Sequence changes in a minibinder against a DUF3325 domain-containing protein

The target was a DUF3325 domain-containing protein from Sphingomonadaceae.

Target sequence: MIWLWLSAAFMVTTAGVHSVLGYRRLIVPLLRSEAGPLADPLSRRIIRFAWHATSVLMLISAAAVAWPGTSPSLLTVVGAAWLATGLVNAAYTRGRHIAWPALSGAGIFALIGALANP

Starting minibinder sequence: DPLVEEDDEEDAAFVEAADEVGEEVGGGRGEILAALLILAYYTFKSQRNQGELFNAIEDGESEEKIEKAADRFVRAMLKMAPALMRLVDALANN

The two are predicted to dock like this:
Amino acid sequence: MIWLWLSAAFMVTTAGVHSVLGYRRLIVPLLRSEAGPLADPLSRRIIRFAWHATSVLMLISAAAVAWPGTSPSLLTVVGAAWLATGLVNAAYTRGRHIAWPALSGAGIFALIGALANP
Amino acid sequence: DPLVEEDDEEDAAFVEAADEVGEEVGGGRGEILAALLILAYYTFKSQRNQGELFNAIEDGESEEKIEKAADRFVRAMLKMAPALMRLVDALANN
């Protein structure tokens, strides 16, 4: 129970940071550059949509791990995916990007929650 | 651009493999699984390319290298939207 709530809290926090700080610090300057494929206005709209849609997927993950009837198998898949994502982020950025502890933590807590509720 | 061509070839190979997995599973579950695999693939590539862009900036790489990393990131992100729509379609029809 508590482990799944912690996992969901990390996921919601990650989604919020992703759509607010990540959007403002990475996506907005990138869109303003209009470089390469971003010279096309439709492509700019697609990028904005895809970025925020990823945040929605994170919120769906949070709902899934917090939902009282979610099977331990699904919790394991979601937790493993989040943990793998966090570890991949750490590997690619050599641990310098703040996202990997949040992603990894969300995954670990979901995995612990799955084991606690067989 | 040789890097874009390599990405497109790698992407096409993965999509074909995902489609084959979906056909082996069969039915609506197969369609959903293939769509999920393709979406996961482009999500992973977008995250990887974002990391490479982050590293290029932090390592003080040339403007040319940073632009190439940004281009690869944007191209991966652009492919995520159709992959998401494919998943939505699979869920709606099954």

All structures and binding effects described here were predicted by computation, and none was measured in a laboratory.

The first variant, M77Q+L78I, was predicted to weaken binding greatly, so the starting sequence remained the working design. Both positions lay in the binder's third helix, where Met77 had rested against target Ile47, Ala50 and Trp51, and Leu78 against target Pro37, Ser43, Ile46 and Ile47. The variant could not be placed reliably on the target. A polar amide may have suited this mostly nonpolar surface poorly, and isoleucine branches closer to the backbone than leucine, but the two effects were not separated.

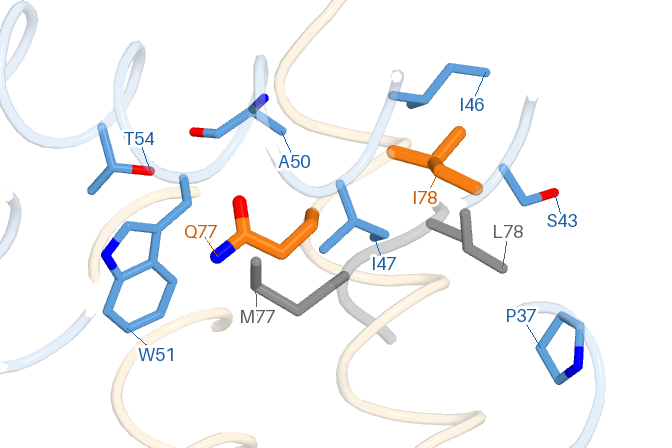
M77Q+L78I near target Pro37, Ile46, Ile47 and Trp51, with old side chains in gray, new ones in orange and target residues in blue. In every panel, a dashed line is a polar contact in that particular model; the text follows the consensus of the predictions, so the two can differ.

R48P+L78M was expected to be a weaker binder and was dropped. Arg48, in the binder's second helix, had lain against target Tyr92, and no dependable model of the new complex emerged. Proline lacks the backbone hydrogen bond donor that a helix uses and could have distorted this one, although replacing Leu78 with a more flexible methionine may also have mattered.

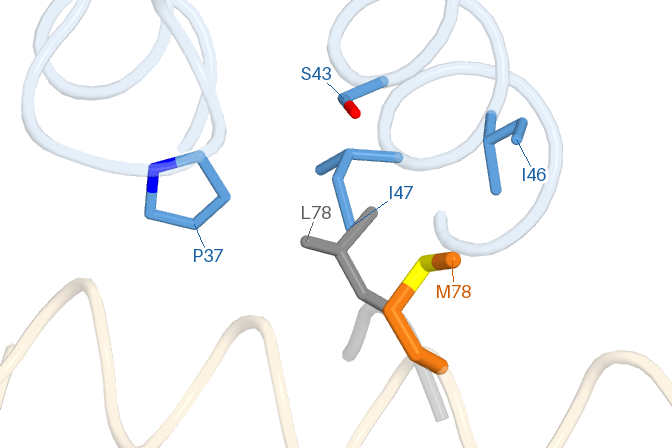
L78M beside target Pro37, Ser43, Ile46 and Ile47.

The calculation strongly disfavored F54H+D71K. Binder Phe54, in the second helix, had nestled against target Thr93, Arg96 and His97, whereas Asp71, in the third, had only grazed target Gly36 and Pro37. The variant's binding position was uncertain. Either the smaller, more polar ring or the charge reversal could have been responsible.

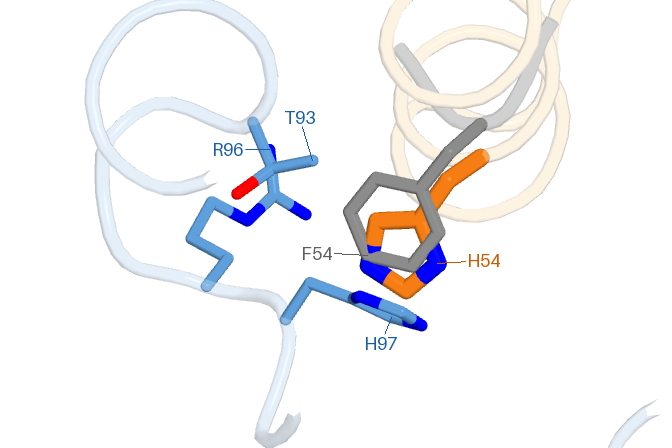
F54H with target Thr93, Arg96 and His97.

L78H+A81D was predicted to weaken binding sharply. Binder Leu78 and, marginally, Ala81 had both met target Ile46 from successive turns of the third helix. The new contacts could not be assigned with confidence, but placing a polar ring and a carboxylate against a hydrocarbon surface would plausibly have stripped them of water with little compensation.

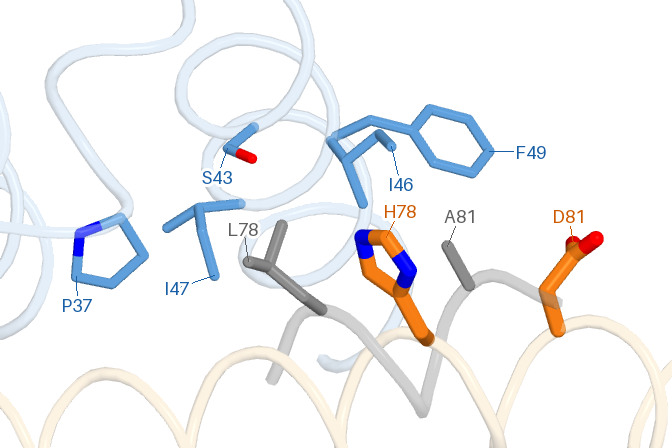
L78H+A81D near target Pro37, Ile46, Ile47 and Phe49.

The single change M77R was disfavored by the calculation. No reliable bound arrangement was found, but the loss could be attributed to binder position 77 alone. The surface formed by target Ile47, Ala50 and Trp51 probably suited the nonpolar methionine better than a longer side chain ending in a charge.

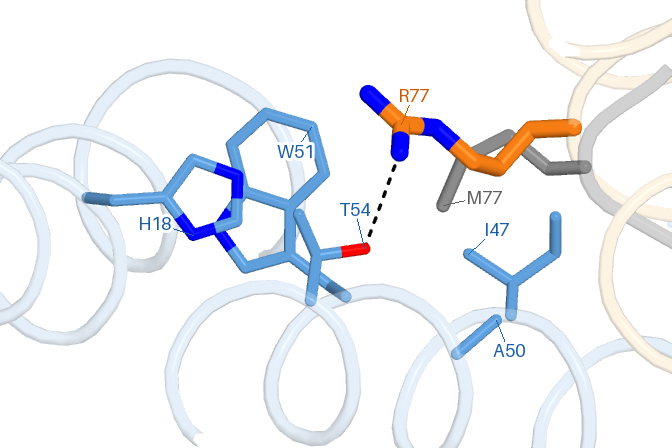
M77R among target His18, Ile47, Ala50, Trp51 and Thr54.

Q50I+M77Y was expected to be a much weaker binder. Gln50, in the binder's second helix, had contacted target Leu26 and Trp51, so both changes affected neighbors of that tryptophan. The complex could not be modelled convincingly. A rigid tyrosine may have fitted badly where methionine could bend, or isoleucine may have lacked the reach and polar tip of glutamine.

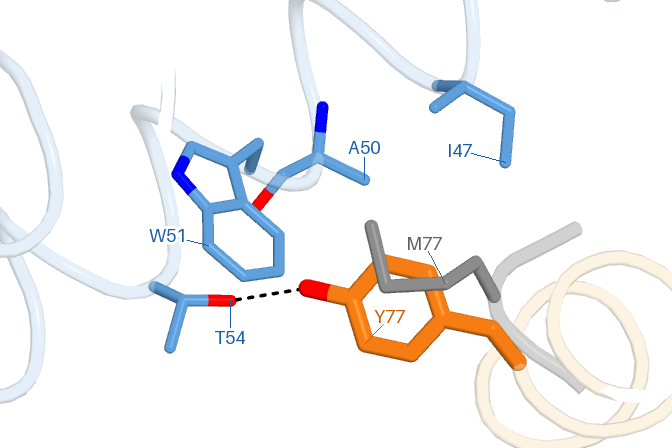
M77Y beside target Ile47, Ala50, Trp51 and Thr54.

L53A was strongly disfavored by the calculation, leaving the starting sequence still in place. Binder Leu53, in the second helix, had made only glancing contact with target Leu26, and the alanine variant had no well-defined position on the target. So slight a contact did not explain the result, though the leucine may have supported the binder's own fold.

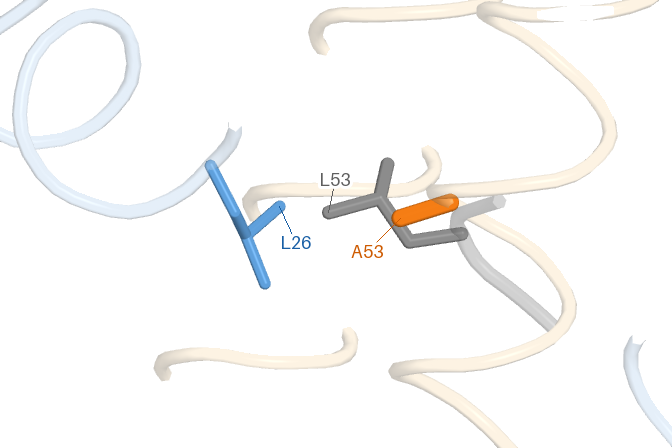
L53A next to target Leu26.

Q50Y was predicted to strengthen binding greatly and became the working design. Where glutamine had touched target Leu26 and Trp51, binder Tyr50 kept the Leu26 contact and lay against target His97, to which it also formed a hydrogen bond. Elsewhere, binder Met85 gained contact with target Phe49, while binder Met77 lost contact with target Ile47. The tyrosine probably helped by serving two kinds of neighbor, offering a broad ring to the leucine and a polar group to the histidine.

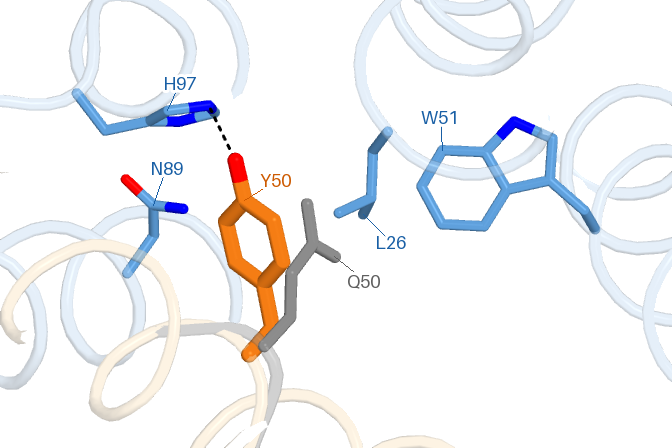
Q50Y among target Leu26, Trp51, Asn89 and His97.

Relative to this Tyr50 design, R48W+M80N was expected to be a far weaker binder and was discarded. Binder Trp48 met target Tyr92 as arginine had, but Asn80, in the third helix, did not maintain even methionine's faint contacts with target Ala50 and Thr54. Binder Phe44 also separated from target Val88 and Tyr92, and binder Gln47 lost its hydrogen bond to the backbone of target Thr85. The bulky indole may have displaced this stretch of the second helix, although neither change was tested alone.

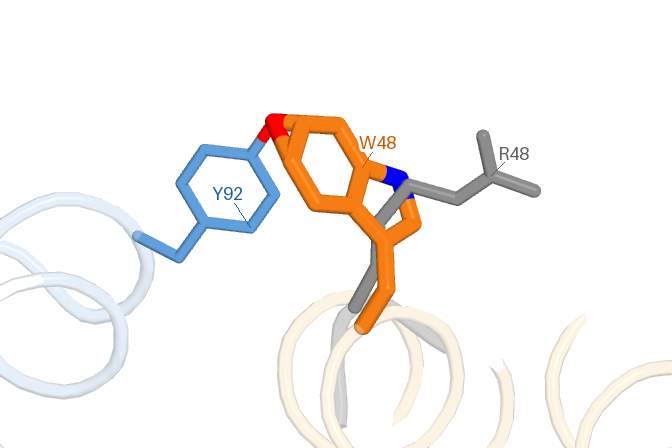
R48W beside target Tyr92.

N55T was predicted to leave binding about the same and was not carried forward. Asn55, in the binder's second helix, had formed hydrogen bonds to target Arg96 and to the backbone of target Tyr92. Threonine preserved the backbone bond and touched target Arg94 instead of bonding to Arg96. Binder Glu52 settled against Tyr92 as binder Phe44 left it, and the bond from binder Gln47 to target Thr85 disappeared. These gains and losses appeared to cancel.

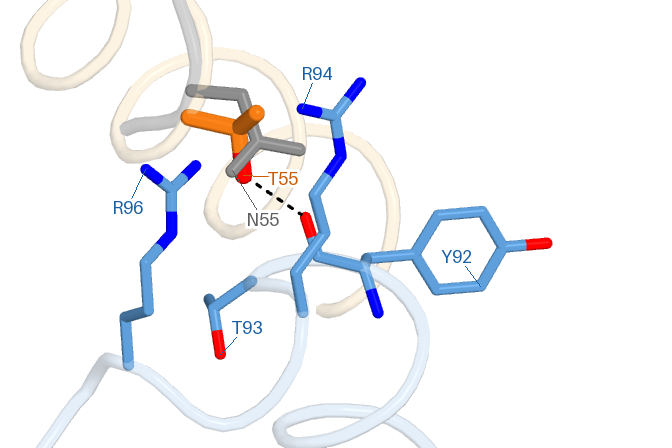
N55T with target Tyr92, Thr93, Arg94 and Arg96.

The calculation disfavored A81M. Binder Ala81 had only brushed target Ile46 and Ala50, whereas methionine engaged both and reached target Phe49. However, binder Met85 lost its own contact with Phe49, and binder Phe44 parted from target Val88. The larger side chain seemed to gain surface at the expense of existing contacts, perhaps by altering how the helices were seated.

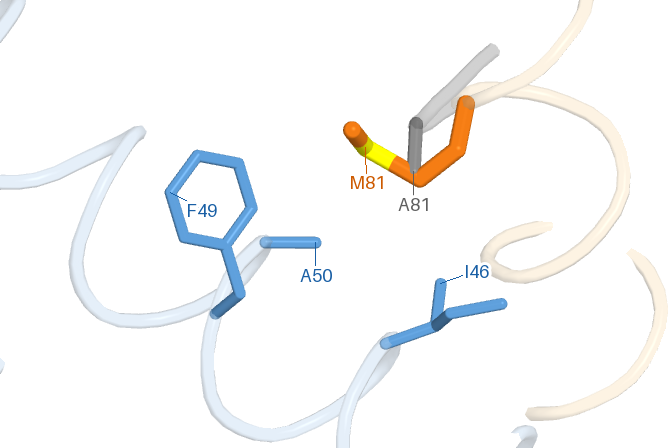
A81M near target Ile46, Phe49 and Ala50.

E52N+A70V was predicted to weaken binding substantially. Binder Asn52, like the glutamate before it, hardly reached target Tyr92. In the third helix, Val70 made fuller contact with target Leu30 than alanine had, and binder Val74 joined it there, while binder Phe44 lost target Val88. These modest shifts did not account for so large an effect. Both new residues are poorer helix formers than those they replaced, which may have contributed.

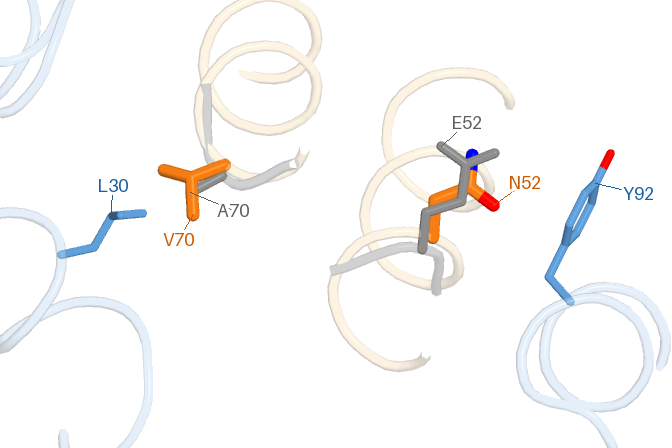
E52N+A70V with target Leu30 and Tyr92.

D59L was expected to be a much weaker binder. Asp59, in the binder's second helix, had formed salt bridges with Arg94 and Arg96 in a target loop. Leucine merely skimmed Arg96, and the hydrogen bond from binder Asn55 to that arginine was lost as well. The negative charge therefore appeared important for holding this basic loop, a role that a hydrocarbon of similar shape could not fill.

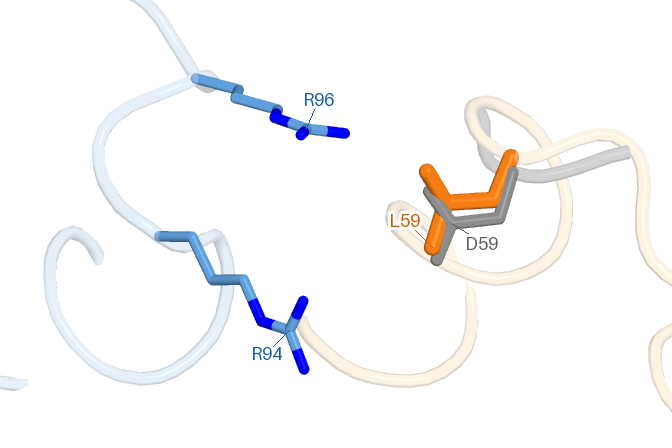
D59L beside target Arg94 and Arg96.

R75K was strongly disfavored by the calculation. In the binder's third helix, lysine retained both the positive charge and the contact with target Pro37. Binder Val74 gained contact with target Leu30, while binder Phe44 and Gln47 no longer rested against target Val88 and Thr85, respectively. Those distant losses may have mattered, but the contact at position 75 itself offered no explanation.

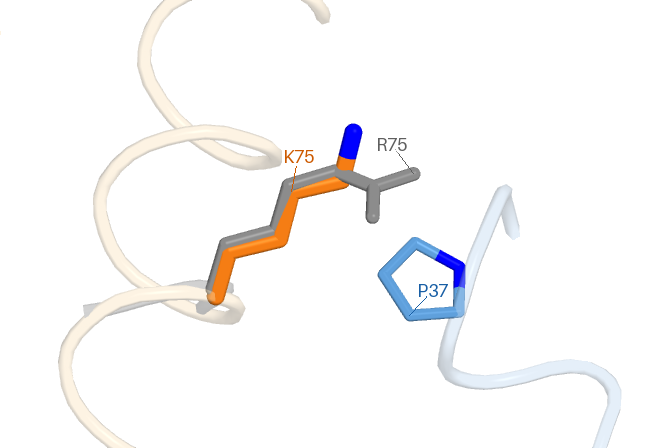
R75K next to target Pro37.

Y50I+E52V was predicted to weaken binding severely. It yielded no trustworthy complex, but isoleucine had neither the ring nor the hydroxyl of binder Tyr50, which had engaged target Leu26 and His97. Because binder Glu52 had been only marginally in touch with target Tyr92, removal of the tyrosine was the likelier cause, although two beta-branched residues could also have destabilized the helix.

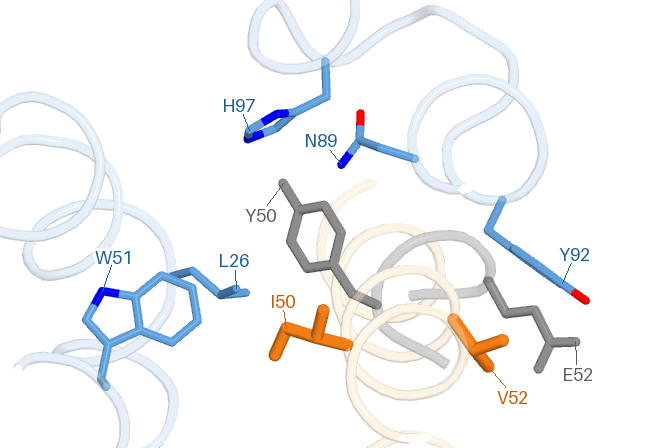
Y50I+E52V near target Leu26, Trp51, Tyr92 and His97.

F44Y+F73K was expected to be a far weaker binder, and the working design still carried only Q50Y. Binder Phe44 had lain against target Val88 and Tyr92, and Phe73, in the third helix, against target Leu26 and Leu30. How the variant would sit on the target was unclear. A charged lysine facing two leucines seemed the greater liability, but a cost from the added hydroxyl at position 44 could not be excluded.

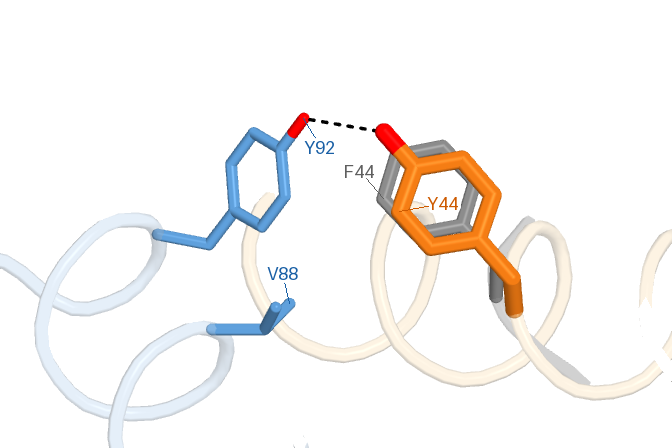
F44Y beside target Val88 and Tyr92.

R48I+M80Y was predicted to strengthen binding, and both changes joined Q50Y in the working design. Binder Ile48 maintained the contact with target Tyr92, although binder Phe44 lost its contact with that ring. Where Met80 had scarcely reached target Ala50 and Thr54, Tyr80 sat against the alanine and formed a hydrogen bond to the threonine. This pairing of ring and hydroxyl offered a plausible reason for the gain, but its share could not be separated from that of Ile48.

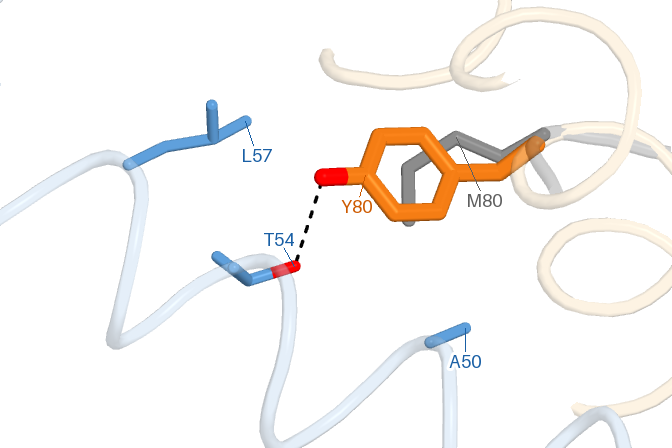
M80Y with target Ala50, Thr54 and Leu57.

F54H, now made alone on the updated working design, was disfavored by the calculation and was not kept. Binder His54 touched target Thr93, Arg96 and His97, as phenylalanine had, while binder Leu84 lost contact with target Leu57. The unchanged neighbors gave no direct explanation, but the larger, less polar phenyl ring may have covered them more effectively.

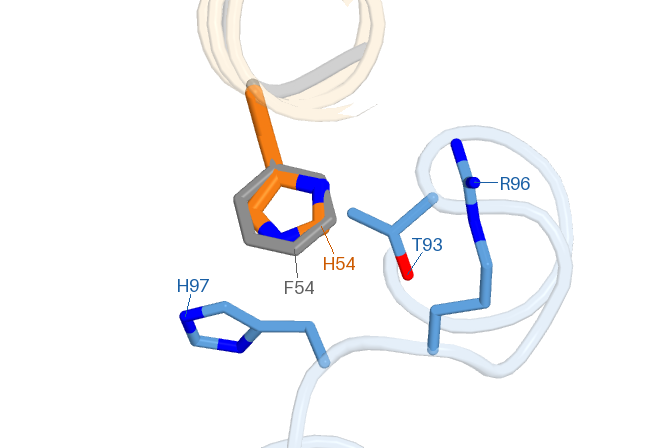
F54H among target Thr93, Arg96 and His97.

The best design overall carried R48I+Q50Y+M80Y. It was expected to be a much stronger binder than the starting design, and its interface was modelled with confidence.

Final sequence: DPLVEEDDEEDAAFVEAADEVGEEVGGGRGEILAALLILAYYTFKSQINYGELFNAIEDGESEEKIEKAADRFVRAMLKYAPALMRLVDALANN

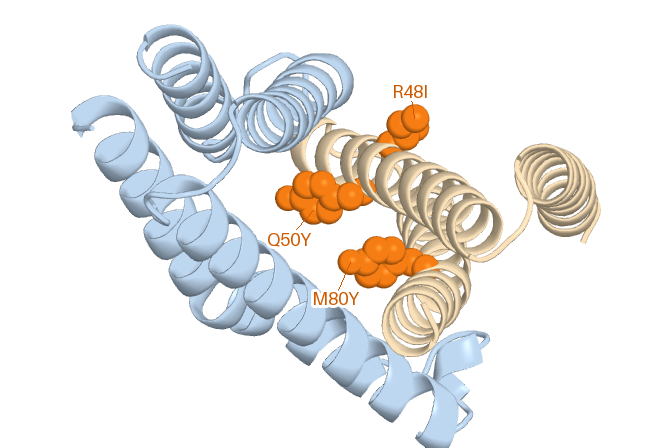
The whole final complex, with the target in pale blue, the binder in pale orange and the side chains of R48I+Q50Y+M80Y as orange spheres.

Taken together, the predictions favored a binder that combined aromatic and polar side chains along its second helix. The clearest preferences were tyrosine at position 50, spanning target Leu26 and His97, phenylalanine at 54, and a negative charge at 59 facing target Arg94 and Arg96. Position 55 accepted asparagine or threonine, each hydrogen bonding to the target backbone. Binder Phe44, Gln47 and Ile48 covered the target helix from Ala84 to Tyr92. Along the third helix, the favored surface was mainly nonpolar: Phe73 and Val74 met target leucines, Met77 and Leu78 lay around target Ile47, and Leu84 and Met85 reached target Leu57 and Phe49. Binder Tyr80, favored together with Ile48, added a hydrogen bond to target Thr54.

The predictions argued against putting a charge at binder position 77, replacing Asp59 with a nonpolar residue, shortening Leu53, enlarging Ala81 or exchanging Arg75 for lysine. Paired changes also suggested, less conclusively, avoiding polar residues at 73 and 78, isoleucine at 50, and proline or tryptophan at 48. Extra nonpolar contact alone did not ensure a predicted gain, and both favored variants introduced a tyrosine that combined such contact with a new hydrogen bond.